The target is ribosome-binding factor A.

Target sequence: MSTTRQNKISRLVQKELSDIFQKNASSLFLGKMVTVTSVRVSPDLSVARVYLSVFPVKDKQEFITHVTSVESQIRYELGKRVRHQLRIIPELAFFIDDSLDYIENIDSLLK

Starting minibinder: SEERADEIMMQFYILLVRVLQHAKSLEHLDRLLGKLIAKTRRKLGGNERRMNEVLAKVAQYRGIWIEANQ

In silico complex, binder last:
């Protein structure tokens, strides 16, 4: 079970990364639409696991390899936004959110 | 407030990608996009600037969906 501090940091990182991705999609992701669906921060707050959804995509592993290759650029932008709130900026590890459960719930999420 | 609008936009982008991933036809896409637009408009409560951003993004990615599904 994650702590209140982990949850607050996860939410902050999710919010700021979402904005970074929307404002930098062309330069970072070749125009693909990328969203951050969740963030889970390690107990020592050193690593943030960032779960992504992307459209369009044919090769999910190739996409993750690309995002990982620009992690330092993304982390630098994150650092500029959260420097006053976090003493240590977590390293970012990226994963595809491949949850099929959302397919069955799409209409209910749009109510 | 601007913080609330930011939260609403974040949720909009998450749902938009899910809609794009799971639409089965153009007719299905348009139905889902209509629902997404209506939901987001209700939450934004007359915030015209953010609503214009919503509509622009929907139009942009609808076009990309059509190209990807040709």
């Amino acid at each position: 079970m994650s702590t209140t501090r982990q949850n607050k940091i996860s939410r902050l990182v999710q919010k700021e990364l979402s904005d970074i991705f929307q404002k930098n999609a062309s330069s970072l992701f070749l125009g693909k639409m990328v969203t951050v669906t969740s963030v889970r921060v390690s107990p020592d707050l050193s690593v943030a696991r960032v779960y992504l959804s992307v459209f369009p995509v044919k090769d999910k592993q190739e996409f993750i390899t690309h995002v990982t290759s620009v992690e330092s650029q993304i982390r630098y932008e994150l650092g500029k936004r959260v420097r006053h709130q976090l003493r240590i900026i977590p390293e970012l590890a990226f994963f595809i959110d491949d949850s099929l459960d959302y397919i069955e719930n799409i209409d209910s999420l749009l109510k | 407030s601007e913080e609330r609008a930011d939260e609403i936009m974040m949720q909009f982008y998450i749902l938009l990608v899910r809609v794009l991933q799971h639409a089965k036809s153009l007719e299905h896409l348009d139905r889902l996009l209509g629902k997404l637009i209506a939901k987001t408009r209700r939450k934004l409560g007359g915030n015209e600037r953010r609503m214009n951003e919503v509509l622009a993004k929907v139009a942009q990615y609808r076009g990309i969906w059509i190209e990807a599904n040709q």

Every structure and outcome here is a computational prediction, not a laboratory measurement.

## Trial 1: L15→Q

For L15→Q, the predicted effect on binding was neutral. In the binder's first helix, leucine had rested against target L109 and L110. Glutamine kept only L110, while binder K39 gained a hydrogen bond to the target's L109 backbone, perhaps offsetting the loss. The starting sequence remained the working design.

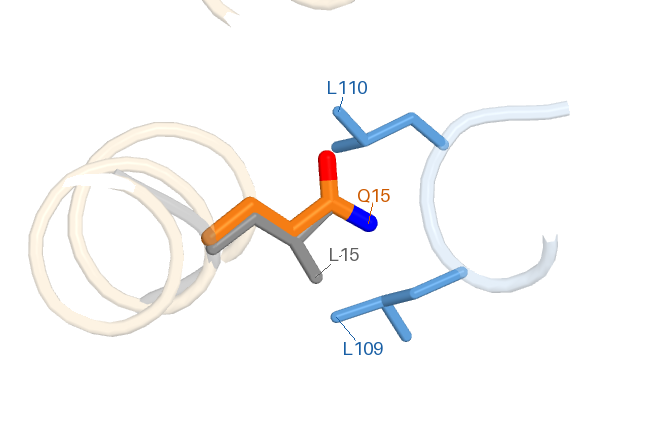
L15→Q beside target L109 and L110, with the old side chain in gray, the new one in orange and target residues in blue. In every panel, a dashed line is a polar contact in that particular model; a bond that most other predictions lack is treated as absent in the text.

## Trial 2: Q21→L

Q21→L, also in the first helix, was modelled as probably a neutral change. Glutamine had hydrogen-bonded to target S53 and the backbone of V54, whereas leucine lay against target F55 and L100. Trading polar bonds for hydrophobic contact apparently came out even, and the mutation was not kept.

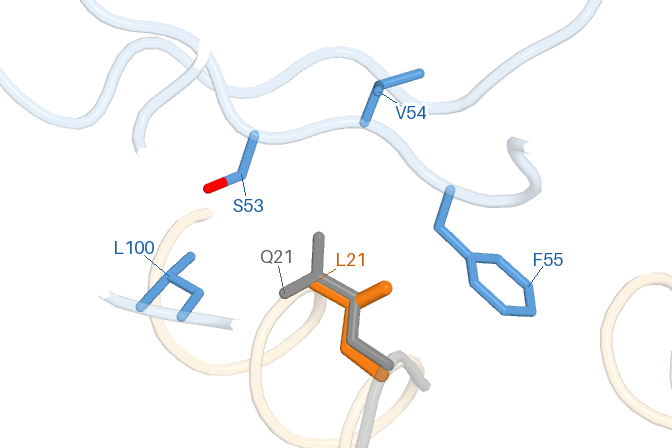
Q21→L with target S53, V54, F55 and L100.

## Trial 3: Y13→K and L16→K

Together, Y13→K and L16→K gave a binder predicted to hold the target more loosely than the working design. Binder Y13 had lain against target Q22 and M33, but lysine there only grazed target T35. Binder K16 kept the leucine's contact with M33 and added a hydrogen bond to T35, while binder V17 lost M33. Poorer coverage of that methionine may explain the decline, though neither mutation can be blamed alone. Both were dropped.

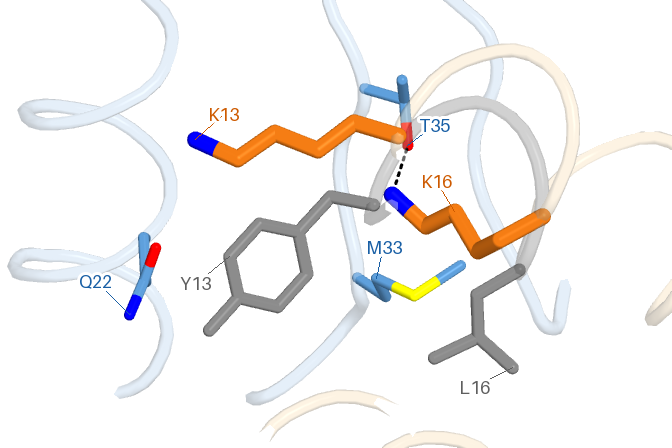
Y13→K and L16→K near target Q22, M33 and T35.

## Trial 4: Y13→R

The Y13→R variant was compared with the working design, and its predicted binding was better. Arginine preserved the tyrosine's contacts with target Q22 and M33. Elsewhere, binder E3 gained a salt bridge to target K15, and binder K57 reached M33. A long side chain with a broad polar tip may suit this partly polar patch, although the benefit could be indirect. R13 joined the working design.

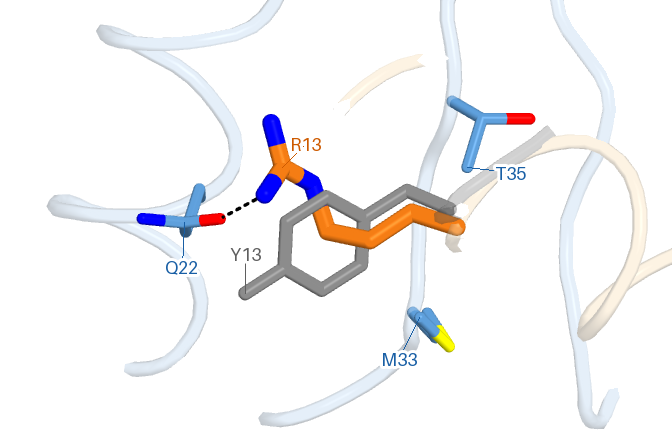
Y13→R beside target Q22, M33 and T35.

## Trial 5: L36→Y

Computationally, the binder carrying L36→Y bound far less favorably than the working design. Both side chains touched target L110 from the second helix, but other contacts shifted. Binder E3 lost target K15, R13 lost target M33 and V17 lost target V54, while new contacts formed around target F55 and P56. The bulkier ring may have changed how the whole binder sat. Leucine stayed.

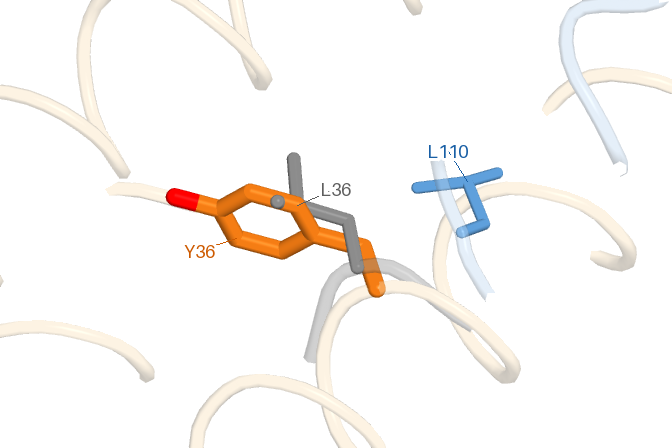
L36→Y next to target L110.

## Trial 6: L16→I and R31→H

With L16→I and R31→H, the binder was expected to bind far less avidly. Binder L16 had touched target M33, and R31, in the second helix, had formed a salt bridge with target D107. The variant could not be placed reliably on the target, so there were no new contacts to interpret or to single out either mutation. Neither was kept.

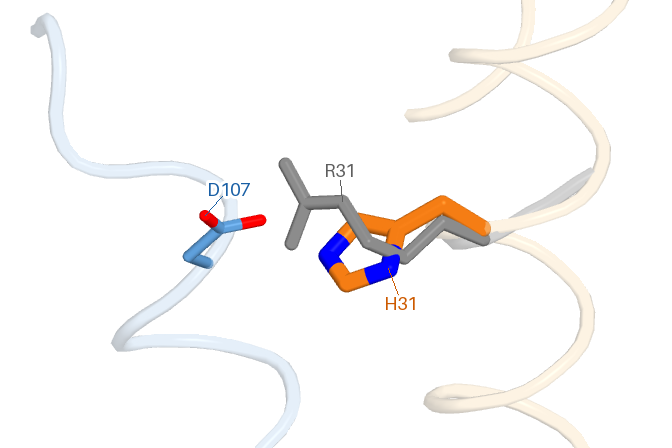
R31→H with target D107.

## Trial 7: Y61→F

For Y61→F, in the third helix, the computed verdict on binding was favorable. Removing the hydroxyl cost a hydrogen bond to the backbone of target G31, while the ring stayed against target M33 and F55. Binder R13 also lost M33, and binder R31 lost its salt bridge to target D107. These losses do not explain the improvement. F61 was carried forward alongside R13.

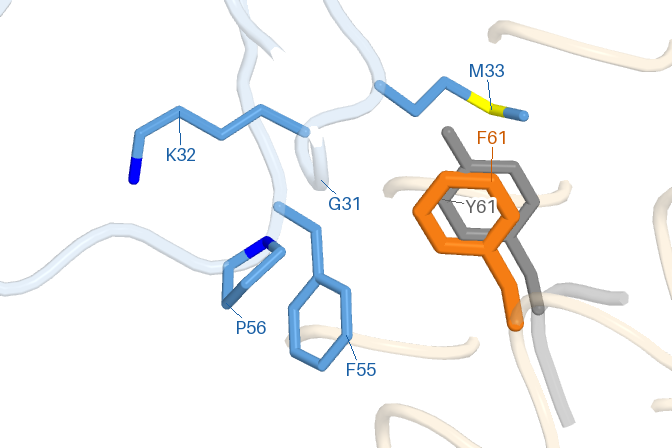
Y61→F among target G31, M33, F55 and P56.

## Trial 8: H22→R

H22→R probably made no difference to predicted binding. This first-helix histidine had hydrogen-bonded to the backbone of target L100. Arginine instead engaged target E104, through a backbone hydrogen bond and a salt bridge. Charge pairs compete with water, which may be why the new one brought no clear gain. The working design kept H22.

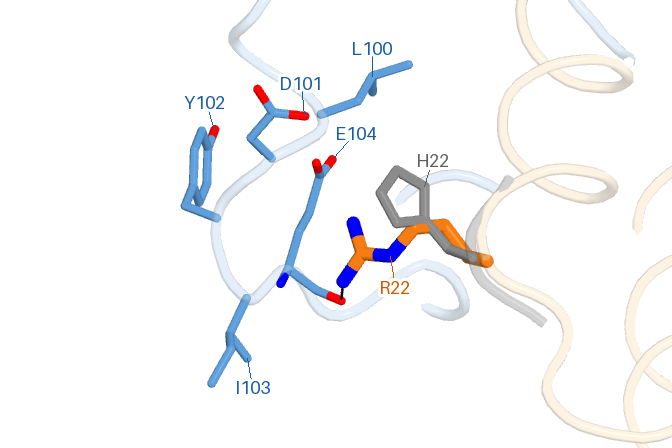
H22→R alongside target residues L100 through E104.

## Trial 9: R13→E

Next came R13→E, which yielded a looser binder than the working design in the prediction. Arginine had leaned on target Q22, whereas glutamate touched target M33 instead. Losing Q22 and bringing a shorter, negatively charged side chain up to a hydrophobic residue could both have hurt. R13 stayed.

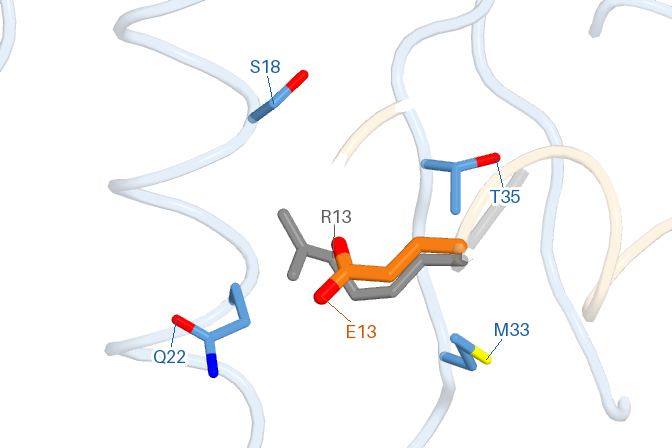
R13→E near target S18, Q22, M33 and T35.

## Trial 10: E3→D and F61→Q

A variant combining E3→D and F61→Q was set against the working design, and its modelled binding was better. Near the start of the first helix, aspartate maintained the salt bridge to target K15. Binder Q61 kept the ring's contact with target M33 but gave up target F55, which binder I64 picked up. Binder R13 also regained M33, and binder R31 again paired with target D107. Those recovered contacts may have helped, but this trial alone could not divide the credit. Both mutations entered the working design.

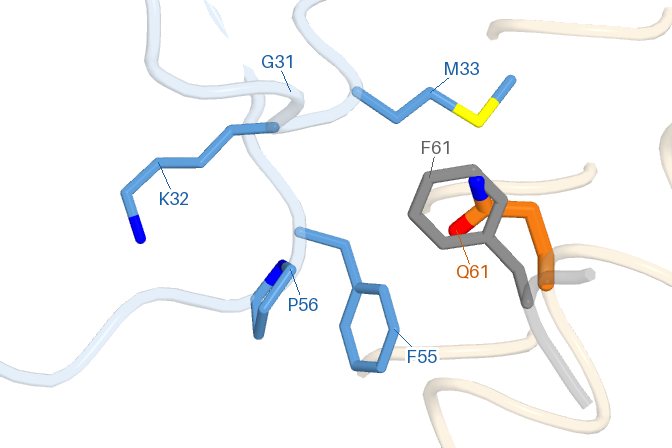
F61→Q among target G31, M33, F55 and P56.

## Trial 11: D3→E

The reversal D3→E was computed to bind comparably to the working design. Aspartate's salt bridge to target K15 disappeared, and glutamate found no lasting partner on the target. That suggests the bridge mattered little and that F61→Q supplied most of the previous gain. D3 remained.

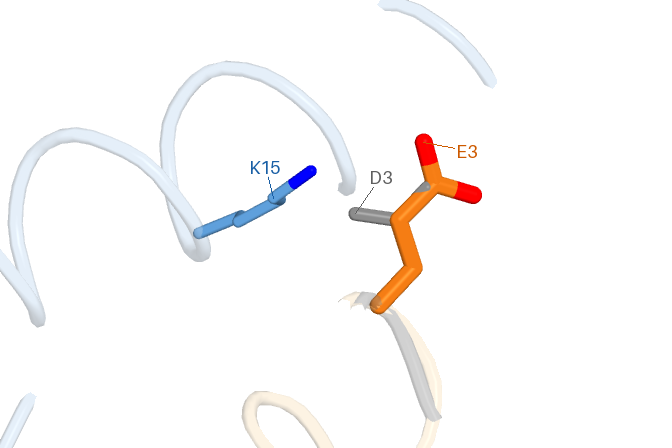
D3→E with target K15.

## Trial 12: R13→Y and V19→Q

With R13→Y and V19→Q, the prediction was that the binder may well bind less avidly. Tyrosine touched target Q22 and M33, as arginine had. Further along the first helix, V19 had nestled against target L110, but glutamine merely brushed I106 and L110. Binder R31 and K35 both lost their salt bridges to target D107. Tyrosine had already ranked below arginine, so the cost of V19→Q itself was uncertain. The pair was set aside.

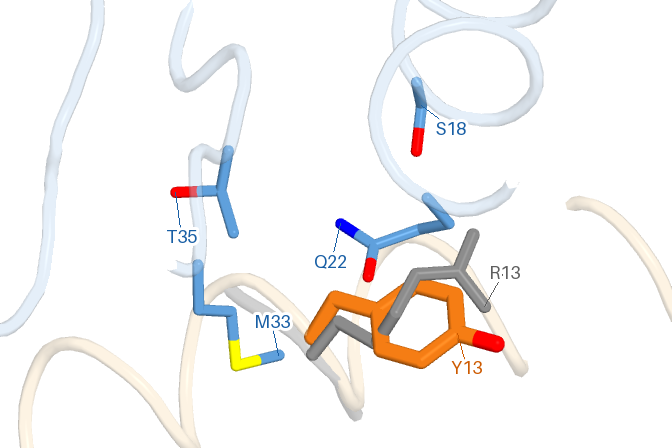
R13→Y beside target S18, Q22, M33 and T35.

## Trial 13: I64→V

The predicted verdict on I64→V was neutral. Valine is one carbon smaller than isoleucine, yet it still reached target F55 and P56 from the third helix. Either branched hydrophobic side chain seemed sufficient for this patch, and the working design kept I64.

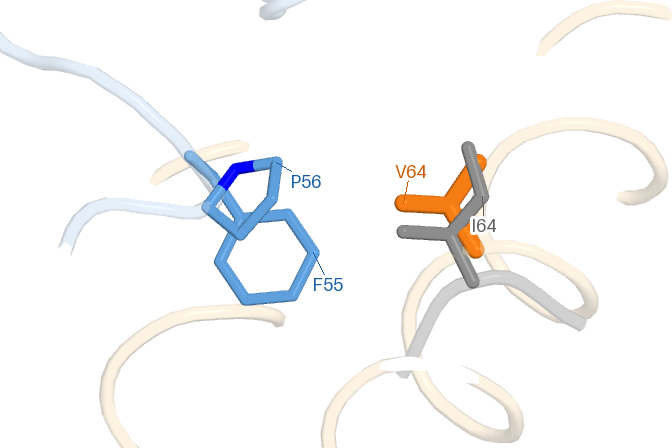
I64→V against target F55 and P56.

## Trial 14: L15→R and Q21→V

L15→R with Q21→V probably made a far worse binder, according to the prediction. Arginine kept the leucine's contact with target L110 but replaced packing against L109 with a hydrogen bond to its backbone. Valine lost the glutamine's bonds to target S53 and V54 and touched target L100 instead.

Each position had tolerated a different mutation earlier, so lost contacts alone seem an incomplete explanation. A charge beside the target's leucines, valine's modest liking for helices, or the combination could be responsible. Both were dropped.

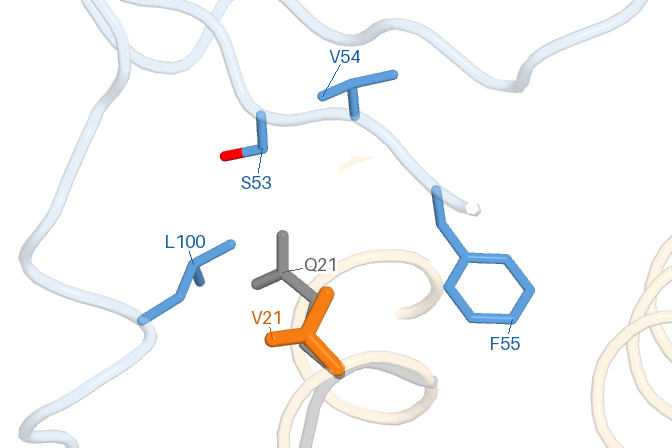
Q21→V with target S53, V54, F55 and L100.

## Trial 15: Q61→M

When Q61→M was weighed against the working design, its computed binding was equivalent. Methionine retained the contact with target M33 and added target F55, but binder I64 let go of F55. The contact seemed simply to pass between neighbors, and Q61 stayed.

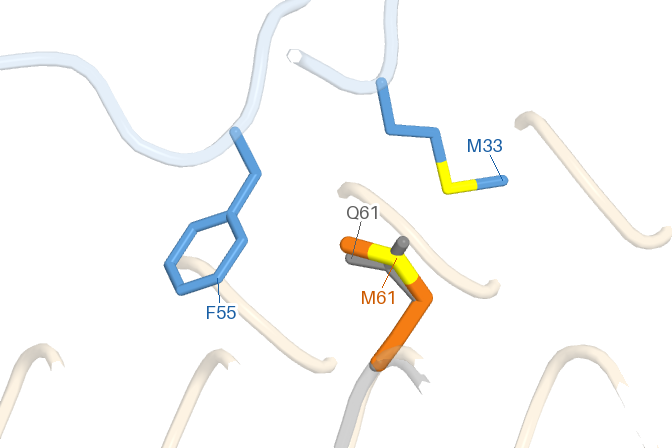
Q61→M beside target M33 and F55.

## Trial 16: K35→Q

Computationally, the binder carrying K35→Q bound about as well as the working design. This second-helix position lost its salt bridge to target D107 but still lay against target L110. Binder R31 also paired with D107, which may have made the lysine's charge dispensable. The mutation was not adopted.

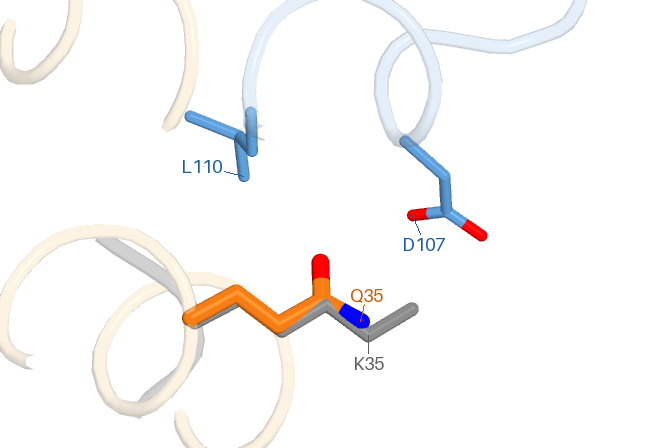
K35→Q near target D107 and L110.

## Trial 17: Q61→E

With Q61→E, the binder was expected to hold the target far more weakly. Glutamate touched target M33 just as glutamine had, though binder I64 lost target F55. That same loss had been harmless with methionine, and glutamate closely matches glutamine in shape. The likelier cause was therefore a negative charge beside a hydrophobic patch, where it would have to shed water. Q61 was retained.

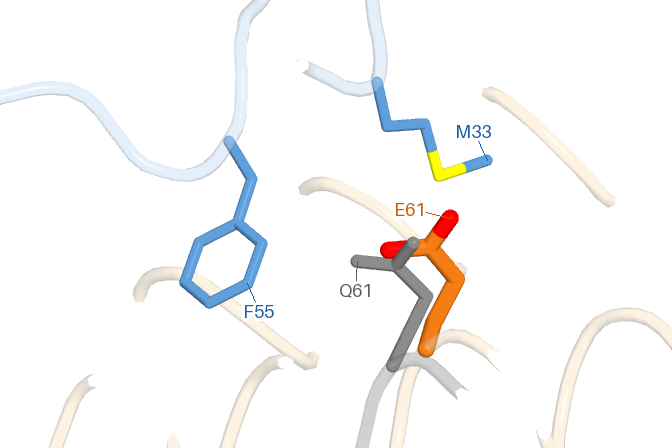
Q61→E next to target M33 and F55.

## What the target wants

The best design in the series was the one from trial 10. It differed from the start by E3→D, Y13→R and Y61→Q, and its predicted binding was far better, with a confidently modelled interface.

Final sequence: SEDRADEIMMQFRILLVRVLQHAKSLEHLDRLLGKLIAKTRRKLGGNERRMNEVLAKVAQQRGIWIEANQ

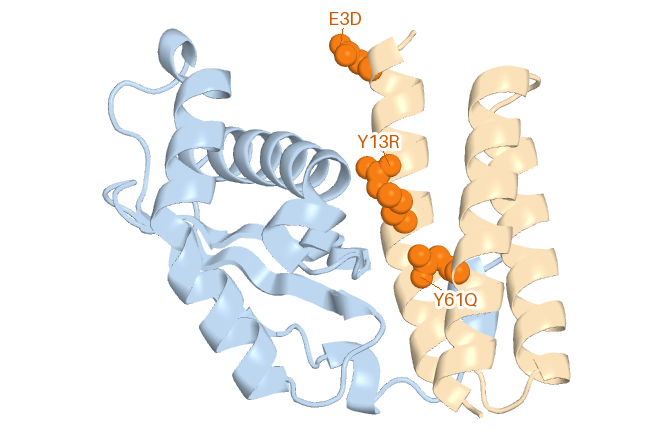
The whole final complex, with the target in pale blue, the binder in pale orange and the side chains that differ from the start as orange spheres.

The predictions favor a binder that covers two hydrophobic areas. Binder L16, V17, L20, I64 and W65 cover the surface around target M33 and F55, while binder L15, V19, L32 and L36 gather around target L110. Several of these were never varied, so their importance is inferred from contacts alone.

The clearest preferences lie beside target M33. Binder position 13 favors arginine over tyrosine or glutamate. Position 61 favors a flexible, uncharged side chain, with glutamine and methionine doing about equally well. Individual polar contacts look more negotiable: the salt bridges from binder D3 and K35 could each be lost, and the hydrogen bonds from Q21 exchanged for leucine packing, at little predicted cost.

The predictions argue against glutamate at binder positions 13 and especially 61, and against tyrosine in place of L36. They also disfavor Y13→K with L16→K, L16→I with R31→H, R13→Y with V19→Q, and L15→R with Q21→V. Each pair altered a hydrophobic contact residue in the first helix, so although none isolated the cause, preserving that face is the cautious choice.